# Fitting a helical minibinder to a BlaI/MecI/CopY family regulator

Target sequence: MEALTKTEEKVMQILWAIRKGFVKDVIDGMPDPKPPYNTISSLIRILEKKGFVGHRAYGKTHEYFPTVSKLAYRKFTFQSFLTNYFEGSPEKVVSFMVNEEKLSADEIQRIVELLDKEEKPPKKTGHAD

Starting binder sequence: MTAKELFKMAADPEQSLEAKQLGARMLSYMEQLGANAGDKKAVKKILAKSEKTYNKLTDILFQ

Here is the predicted structure of the unmutated complex.
């Protein structure tokens, strides 16, 4: 799964809310000033290529719908946030688990090793916490 | 989006008090995760709280 840009995510937020719609329906959900039709049409095609959106054909017009749920995307972005946060502290690794069965032996061992190093977070001027 | 970008958005002076408080709470949970990384039960509990807070914060920031 790929991370979305702010504009791509706004289109998805509209599609998740309306469940399905044409490009016009997505435009109707955008804040004013409304973006041009071709801008939104192009974003929807990008979202199709990324696997977030599908369509049903009605003649030459397409009705679009999400293929990735809002819940699934939120879990992905939360896991990405956790990974990004702890990447700035390469000696600290926190498993992104929603249940205990997903911890591998290697992940457990790495967490133990980080704790043995003591996480010396610190530094002295503790105000910078 | 990066963690730094999320916290910067939550701390924006023009942002609501609720978003600022949720951002501070998220930062506190991230510190607690680091401090408790070897305690599987604590990590699971903190992750659950973190996810709820993350969802509320991102709802405010992107809607």
């Amino acid at each position: 799964m790929e991370a979305l840009t702010k504009t791509e995510e706004k289109v998805m937020q509209i599609l998740w809310a309306i469940r399905k719609g044409f490009v016009k329906d997505v435009i109707d959900g955008m804040p004013d000033p409304k973006p041009p039709y071709n801008t939104i049409s192009s974003l929807i095609r990008i979202l199709e290529k990324k696997g977030f959106v599908g369509h049903r054909a009605y003649g030459k017009t397409h009705e679009y719908f999400p293929t990735v749920s809002k819940l699934a995307y939120r879990k992905f972005t939360f896991q990405s946030f956790l990974t990004n946060y702890f990447e700035g502290s390469p000696e600290k690794v926190v498993s992104f688990m929603v249940n205990e069965e997903k911890l591998s032996a290697d992940e457990i061992q790495r967490i133990v090793e980080l704790l043995d190093k003591e996480e010396k977070p610190p530094k002295k001027t503790g105000h910078a916490d | 989006m990066t963690a730094k970008e999320l916290f910067k958005m939550a701390a924006d002076p023009e942002q609501s008090l609720e978003a600022k408080q949720l951002g501070a709470r998220m930062l506190s949970y991230m510190e607690q995760l680091g401090a408790n990384a070897g305690d599987k039960k604590a990590v699971k509990k903190i992750l659950a709280k973190s996810e709820k807070t993350y969802n509320k914060l991102t709802d405010i920031l992107f809607q």

The target is a BlaI/MecI/CopY family transcriptional regulator from Bacteroidota, and the binder is a three-helix miniprotein of 63 residues. The site is helical, with a largely aromatic patch formed by target F78, F81, L82, Y85 and F86, bordered by the polar target residues R74, T77 and N84. Binder helices 1 and 2 cover target F81 and Y85, while helix 3 runs across target L82 and F78 to R74. All structures and outcomes here are computed by a model, and none has been tested experimentally.

Each mutant is compared with the reference, the best design so far, which is initially the starting binder. Edits always refer to the binder, and target residues are marked as such.

## Around the aromatic patch

Binder T58, in helix 3, has no steady contact with the target. What does T58S do?

Prediction: The edit is computed to be neutral, and the reference stays. The binder shifts and S58 rests against target R74, but this contact brings no evident benefit.

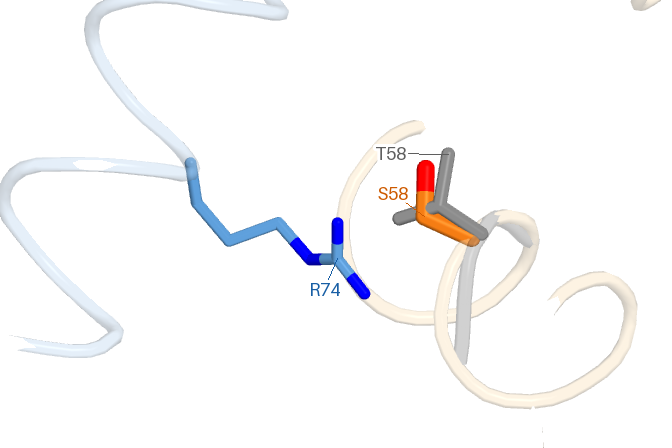
T58S beside target R74, with the old binder laid onto the new pose, the old side chain in gray, the new one in orange and the target in blue. These views use one predicted model apiece and draw its polar contacts as dashes; the text counts only contacts that most of the models share.

Binder L6, in helix 1, lies against target F81, while K40, in helix 3, has no lasting target partner. How does L6R+K40G fare?

Prediction: This mutant is expected to be a weaker binder and is set aside. The model cannot place it reliably. A charge beside the aromatic ring could be costly, and glycine could loosen helix 3, but the pair does not separate these effects.

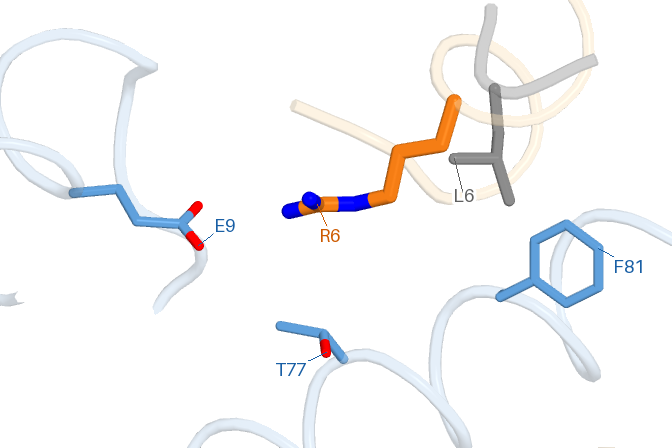
L6R with target E9, T77 and F81, the mutant laid onto the earlier design's pose.

Binder G34, in helix 2, grazes target F86, and S50, in helix 3, sits against target F78. What follows from G34R+S50F?

Prediction: Binding is less likely, by the model, and the reference is kept. No dependable pose emerges. Both edits replace very small residues with large ones, so crowding at either position is a plausible cause.

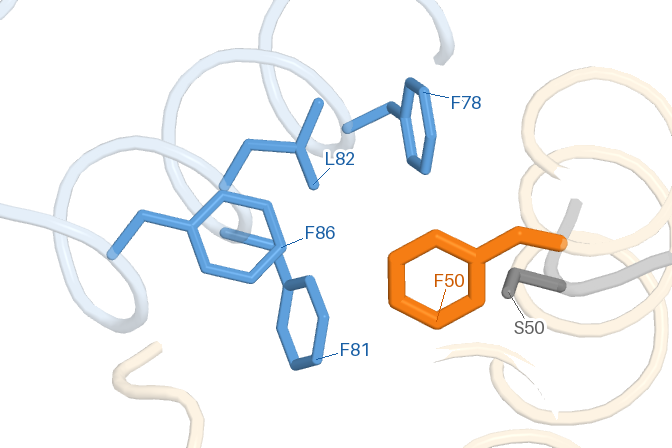
S50F among target F78, F81, L82 and F86.

Binder L27, in helix 2, only brushes target Y85. What is the effect of L27E?

Prediction: The mutant is expected to be a stronger binder and becomes the reference, so E27 is carried forward. The pose shifts, and the glutamate has no steady target contact. Its contacts therefore do not explain the gain, though a charged side chain may suit a position that buries little against the target.

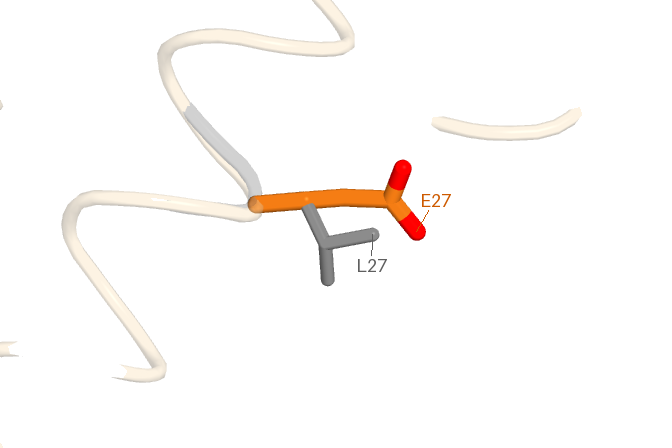
L27E, with the old binder laid onto the new pose and no target residue near enough to draw.

Binder A3 nestles against target F81 and Y85, with a backbone hydrogen bond to target N84. Binder G34 now lightly touches target K92. What happens with A3Y+G34Y?

Prediction: The pair is computed to be unfavorable and is dropped. Y3 keeps the alanine's contacts and adds packing against target N84, while Y34 leans on target K92. The binder also moves, suggesting that making room for one or both rings costs more than the added contact repays.

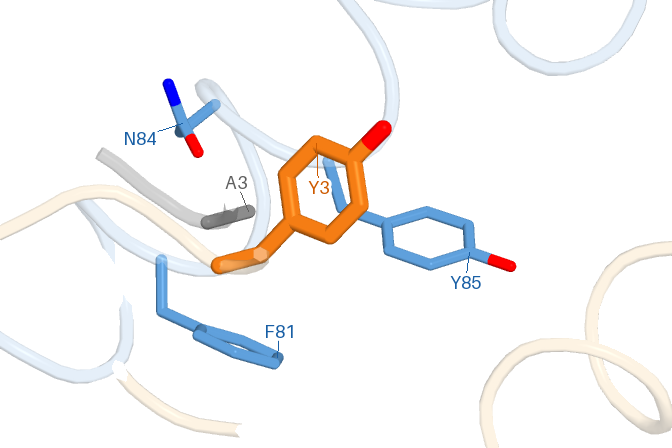
A3Y with target F81, N84 and Y85.

## Helix 3 and the N-terminus

In the reference, binder K40 rests on target F96. Binder Y54 packs against target T77, F78 and F81 and hydrogen bonds to both the side chain and backbone of that threonine. How does K40P+Y54F compare?

Prediction: Expected binding is about the same, so the reference stands. F54 keeps the packing without the hydrogen bonds, P40 has no steady partner, and the shifted pose loses a salt bridge from binder D59 to target K70. The ring at position 54 seems to matter more than its hydroxyl.

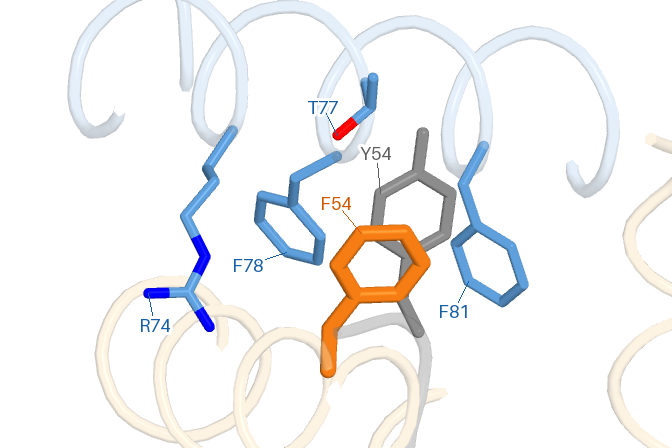
Y54F with target R74, T77, F78 and F81.

Binder T2 lies against target N84, while A3 hydrogen bonds to that residue through its backbone and touches target F81 and Y85. What does T2Y+A3N do?

Prediction: By the model, this mutant is less likely to bind, and it is not kept. The pose changes, leaving Y2 only skimming target F81 and N84. N3 still meets both rings but lacks the backbone hydrogen bond, so the larger residues may keep the start of helix 1 from seating closely.

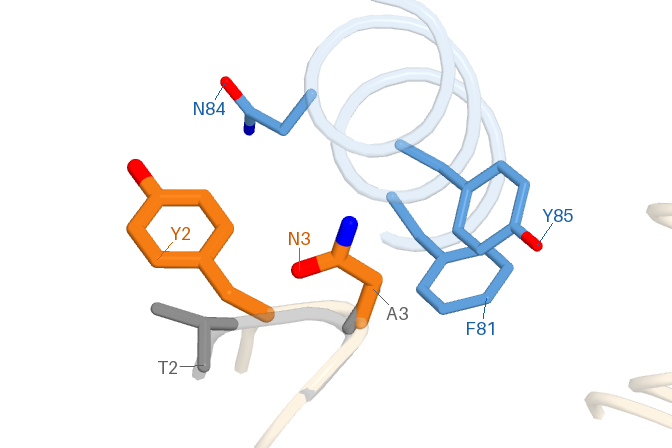
T2Y+A3N with target F81, N84 and Y85, the old binder laid onto the new pose.

Binder E51, in helix 3, lies along target F78, and T2 touches target N84. Where does T2N+E51I rank?

Prediction: It is expected to be a much weaker binder, and the reference is unchanged. There is no trustworthy pose to inspect. Glutamate can lay its methylene groups on a ring while keeping its charge in water, which isoleucine cannot copy, although T2N may share the blame.

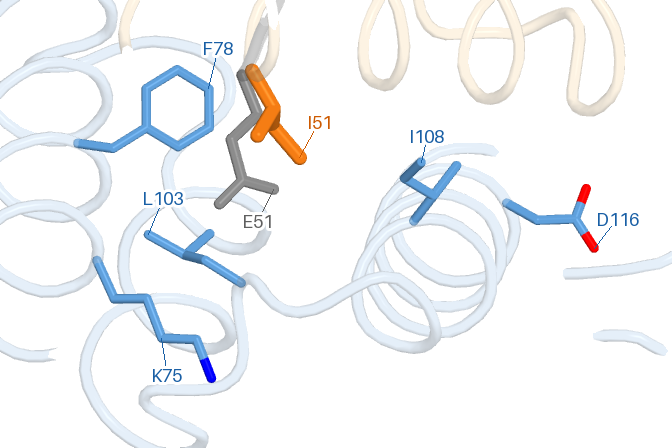
E51I with target K75, F78, L103, I108 and D116.

Binder K40 contacts target F96, and N55, farther along helix 3, contacts target R74. What comes of K40E+N55H?

Prediction: The model finds it about as likely to bind, and the reference remains. H55 still meets target R74, while E40 has no steady contact. The shifted binder loses a Y54 hydrogen bond to target T77, the D59 salt bridge to target K70 and the packing of F62 on target K6. These contacts appear dispensable, or their loss is offset.

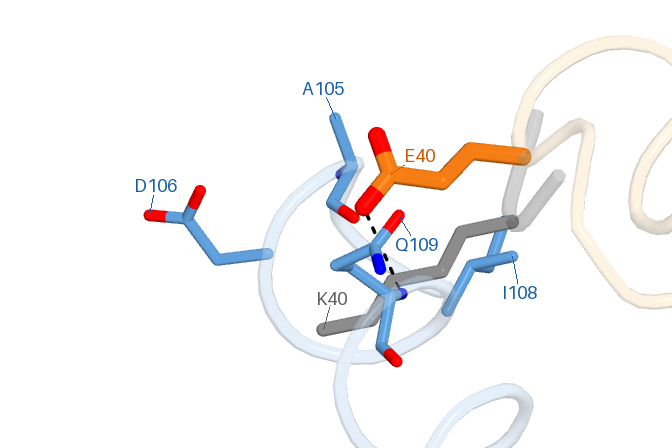
K40E with target A105, D106, I108 and Q109, the old binder laid onto the new pose.

Binder Y54 hydrogen bonds to target T77 and packs against target T77, F78 and F81. One turn along, T58 has no steady partner. What does Y54H+T58S do?

Prediction: The pair is computed to be favorable, and both edits enter the reference. H54 retains the packing without the hydrogen bonds, and S58 meets target R74. T58S alone is neutral in the starting binder, which points to the histidine or to the combination. Two smaller side chains may let helix 3 settle more comfortably.

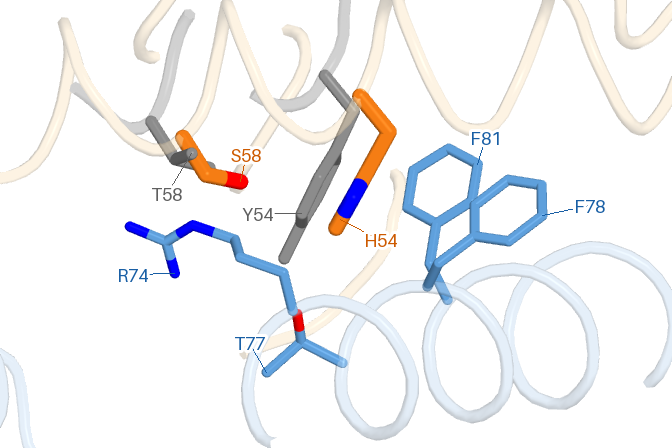
Y54H+T58S with target R74, T77, F78 and F81.

## Helix 3 and its flanking loops

Binder A37, in the loop before helix 3, makes glancing contact with target V93, and E51 lies on target F78. How does A37G+E51R fare?

Prediction: The mutant is far less likely to bind, by the model, and is discarded. Its placement is uncertain. Reversing the charge at position 51 could bring repulsion from nearby target K75, and glycine could make the loop too mobile.

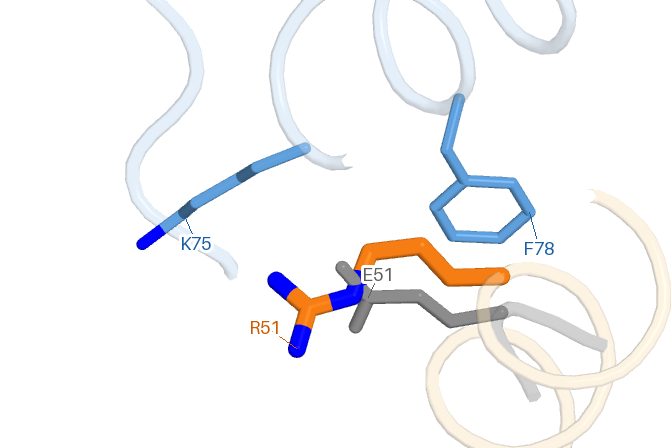
E51R with target K75 and F78, the mutant laid onto the earlier design's pose.

The binder's C-terminal Q63 makes a backbone hydrogen bond to target K10. Does Q63D change anything?

Prediction: The edit is computed to be unfavorable, so Q63 stays. D63 makes the same backbone hydrogen bond, and the contacts offer no explanation. Placing an acid near a lysine does not guarantee a gain.

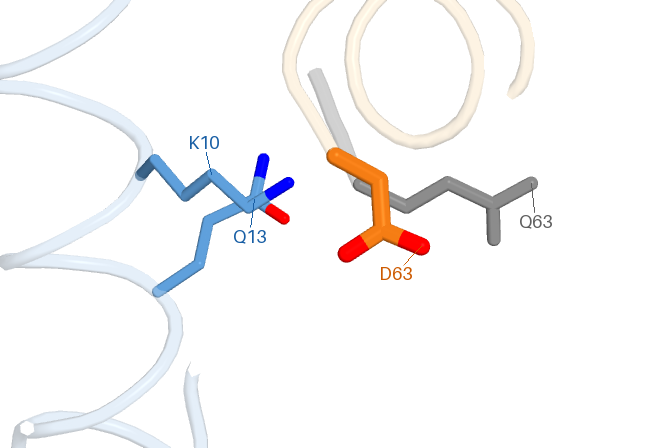
Q63D with target K10 and Q13.

Binder A37 just reaches target V93, and K40 rests on target F96. What is the result of A37L+K40Q?

Prediction: A weaker binder is expected, and neither edit is kept. L37 packs against target V93 and M97, while Q40 only grazes target E101. As the binder shifts, T2 regains contact with target N84, but Q63 loses its hydrogen bond to target K10. The new loop packing may come at the expense of the fit elsewhere.

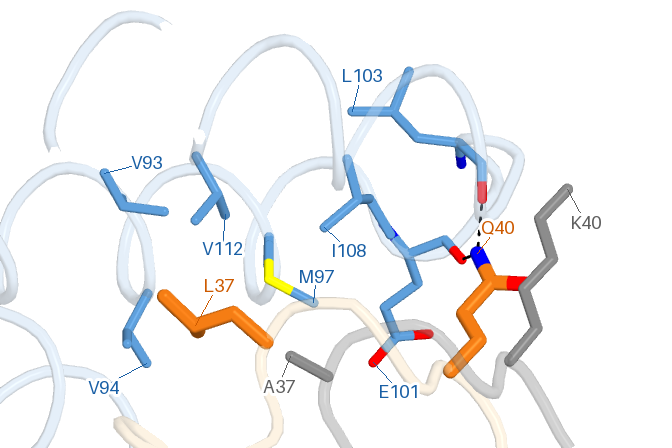
A37L+K40Q with target V93, M97, E101 and their neighbors.

Binder S58 sits against target R74. What happens with S58W?

Prediction: This single edit is computed to be strongly unfavorable, and serine remains. W58 touches target E9, Y73 and T77 instead of the arginine. The pose moves, bringing binder T2 onto target N84 and breaking the bond from binder Q63 to target K10. Since serine and threonine are both tolerated, the indole is probably too bulky for this position.

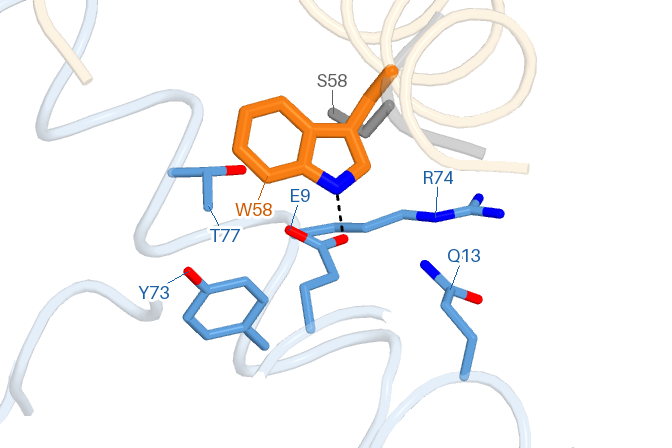
S58W with target E9, Q13, Y73, R74 and T77.

Binder L47 presses on target L82, and H54 on target T77, F78 and F81. How does L47R+H54L compare?

Prediction: It is expected to be a far weaker binder, so the reference holds. The model settles on no reliable arrangement. Arginine may bury a charge in a hydrophobic patch, and leucine lacks the flat ring shared by tyrosine, phenylalanine and histidine at position 54. Either could account for the loss.

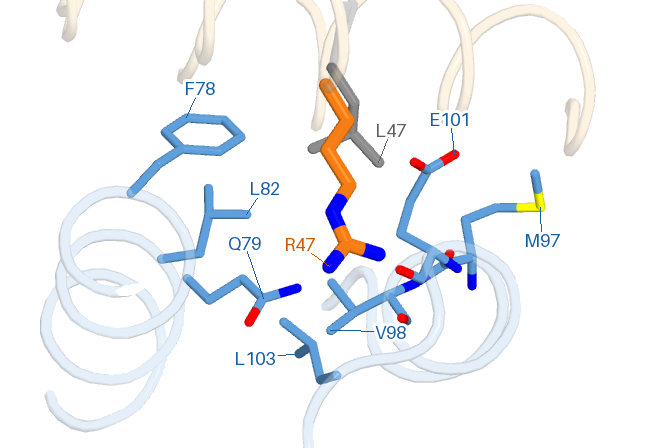
L47R with target F78, Q79, L82, M97 and their neighbors, the mutant laid onto the earlier design's pose.

Binder E51 lies along target F78. What does E51M do on its own?

Prediction: The mutant is less likely to bind, by the model, and glutamate is retained. M51 still packs against the ring, but the binder shifts and Q63 loses its hydrogen bond to target K10. Together with the isoleucine and arginine mutants, this suggests that the negative charge is useful, perhaps because target K75 is nearby, although no salt bridge to it is seen.

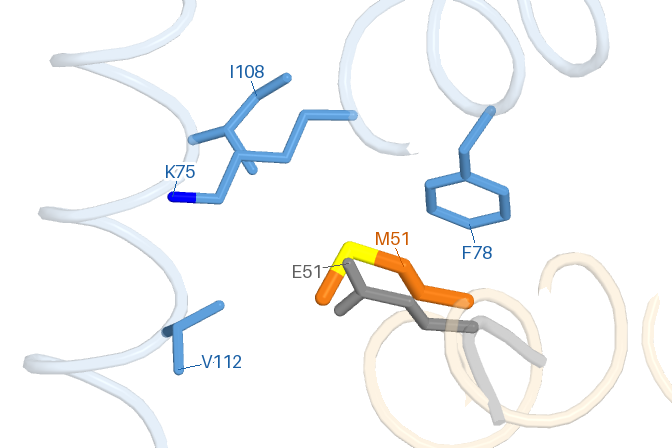
E51M with target K75, F78, I108 and V112.

## Facing target F81 and F78

Binder L6 and M26 approach target F81 from helices 1 and 2, and both touch its ring. What follows from L6F+M26L?

Prediction: The mutant is expected to be a stronger binder and becomes the reference. F6 and L26 both keep contact with target F81, in a shifted pose that gives up the bond from binder Q63 to target K10. That bond is evidently not essential. An aromatic partner and a less flexible aliphatic one may enclose the ring better, but neither edit can be credited alone.

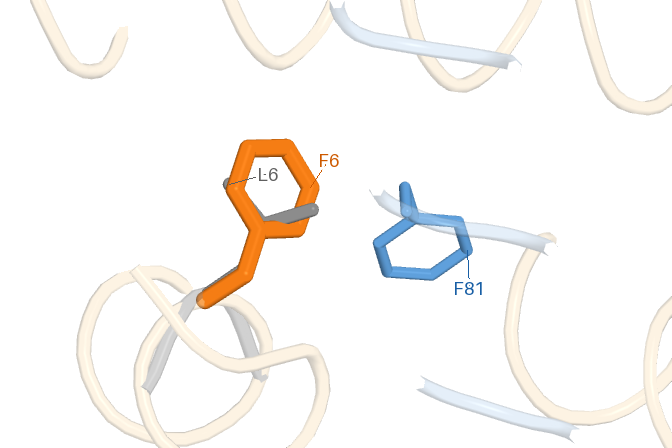
L6F beside target F81, with the old binder laid onto the new pose.

Binder A3 touches target F81 and Y85 and hydrogen bonds through its backbone to target N84, while N55 meets target R74. What is the effect of A3L+N55W?

Prediction: The pair is computed to be highly unfavorable and is left out. L3 packs against target F81, N84 and Y85 without the hydrogen bond, and W55 against target L71 and R74. The binder moves, separating its V43 from target F96 and its S58 from target R74. Added bulk at either site probably disturbs the wider fit.

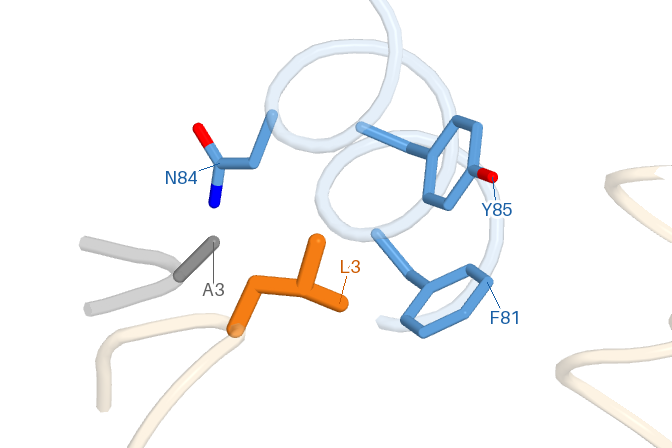
A3L with target F81, N84 and Y85.

Binder L47 now contacts both target F78 and L82, and S50 also lies against target F78. How does L47W+S50Y fare?

Prediction: By the model, binding is much less likely, and the reference is kept. No convincing pose is found. This face of helix 3 probably fits too closely to take two large rings, consistent with the earlier mutant containing S50F.

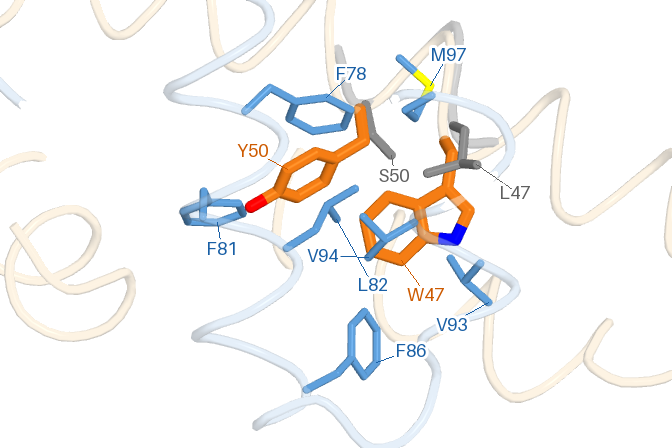
L47W+S50Y with target F78, F81, L82, F86 and their neighbors, the mutant laid onto the earlier design's pose.

## The whole interface

The best design carries L6F+M26L+L27E+Y54H+T58S. It is expected to be a much stronger binder than the start, and its interface is predicted with confidence.

Its sequence: MTAKEFFKMAADPEQSLEAKQLGARLESYMEQLGANAGDKKAVKKILAKSEKTHNKLSDILFQ

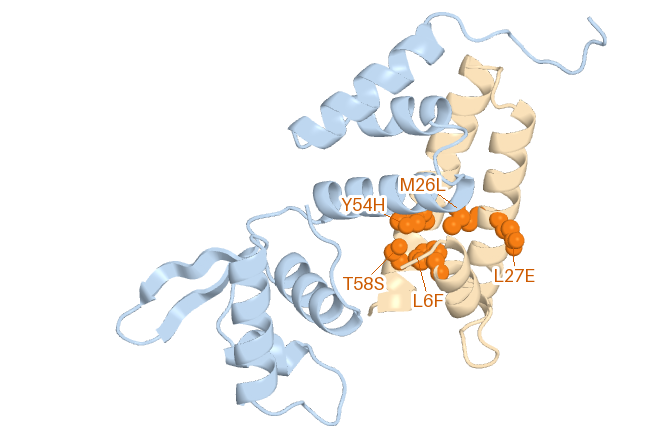
The whole final complex, with the target in pale blue, the binder in pale orange and the side chains that differ from the start as orange spheres.

The predictions favor a closely fitted hydrophobic cover for the target's aromatic patch. Binder A3, F6, F7, L26 and M30 surround target F81, with A3, F7 and M30 also covering target Y85. Binder L33 meets target F86, V43 meets target F96, and L47 meets target F78 and L82. Positions 7, 30, 33 and 43 are never varied, so their roles rest on the modelled structure alone.

Along helix 3, the predictions favor a small residue at 50, glutamate at 51 and a flat ring at 54, with histidine there best when paired with serine at 58. Binder N55 and S58 lie against target R74, and D59 forms salt bridges with target K70 and R74. Binder F62 extends the interface to target K6, E9 and Q13. Away from steady contact, glutamate is preferred to leucine at 27, and position 40 accepts some quite different side chains.

The main thing to avoid, by these predictions, is bulk where the binder is small. The evidence is direct at position 58 and comes from paired edits at 3, 34, 37 and 50. Mutants that put arginine at the hydrophobic positions 6 or 47, or remove the acid at 51, are also computed to be unfavorable. The model prefers side chains that fit the space around target F78 and F81, while larger ones often gain a local contact and still lower the predicted binding.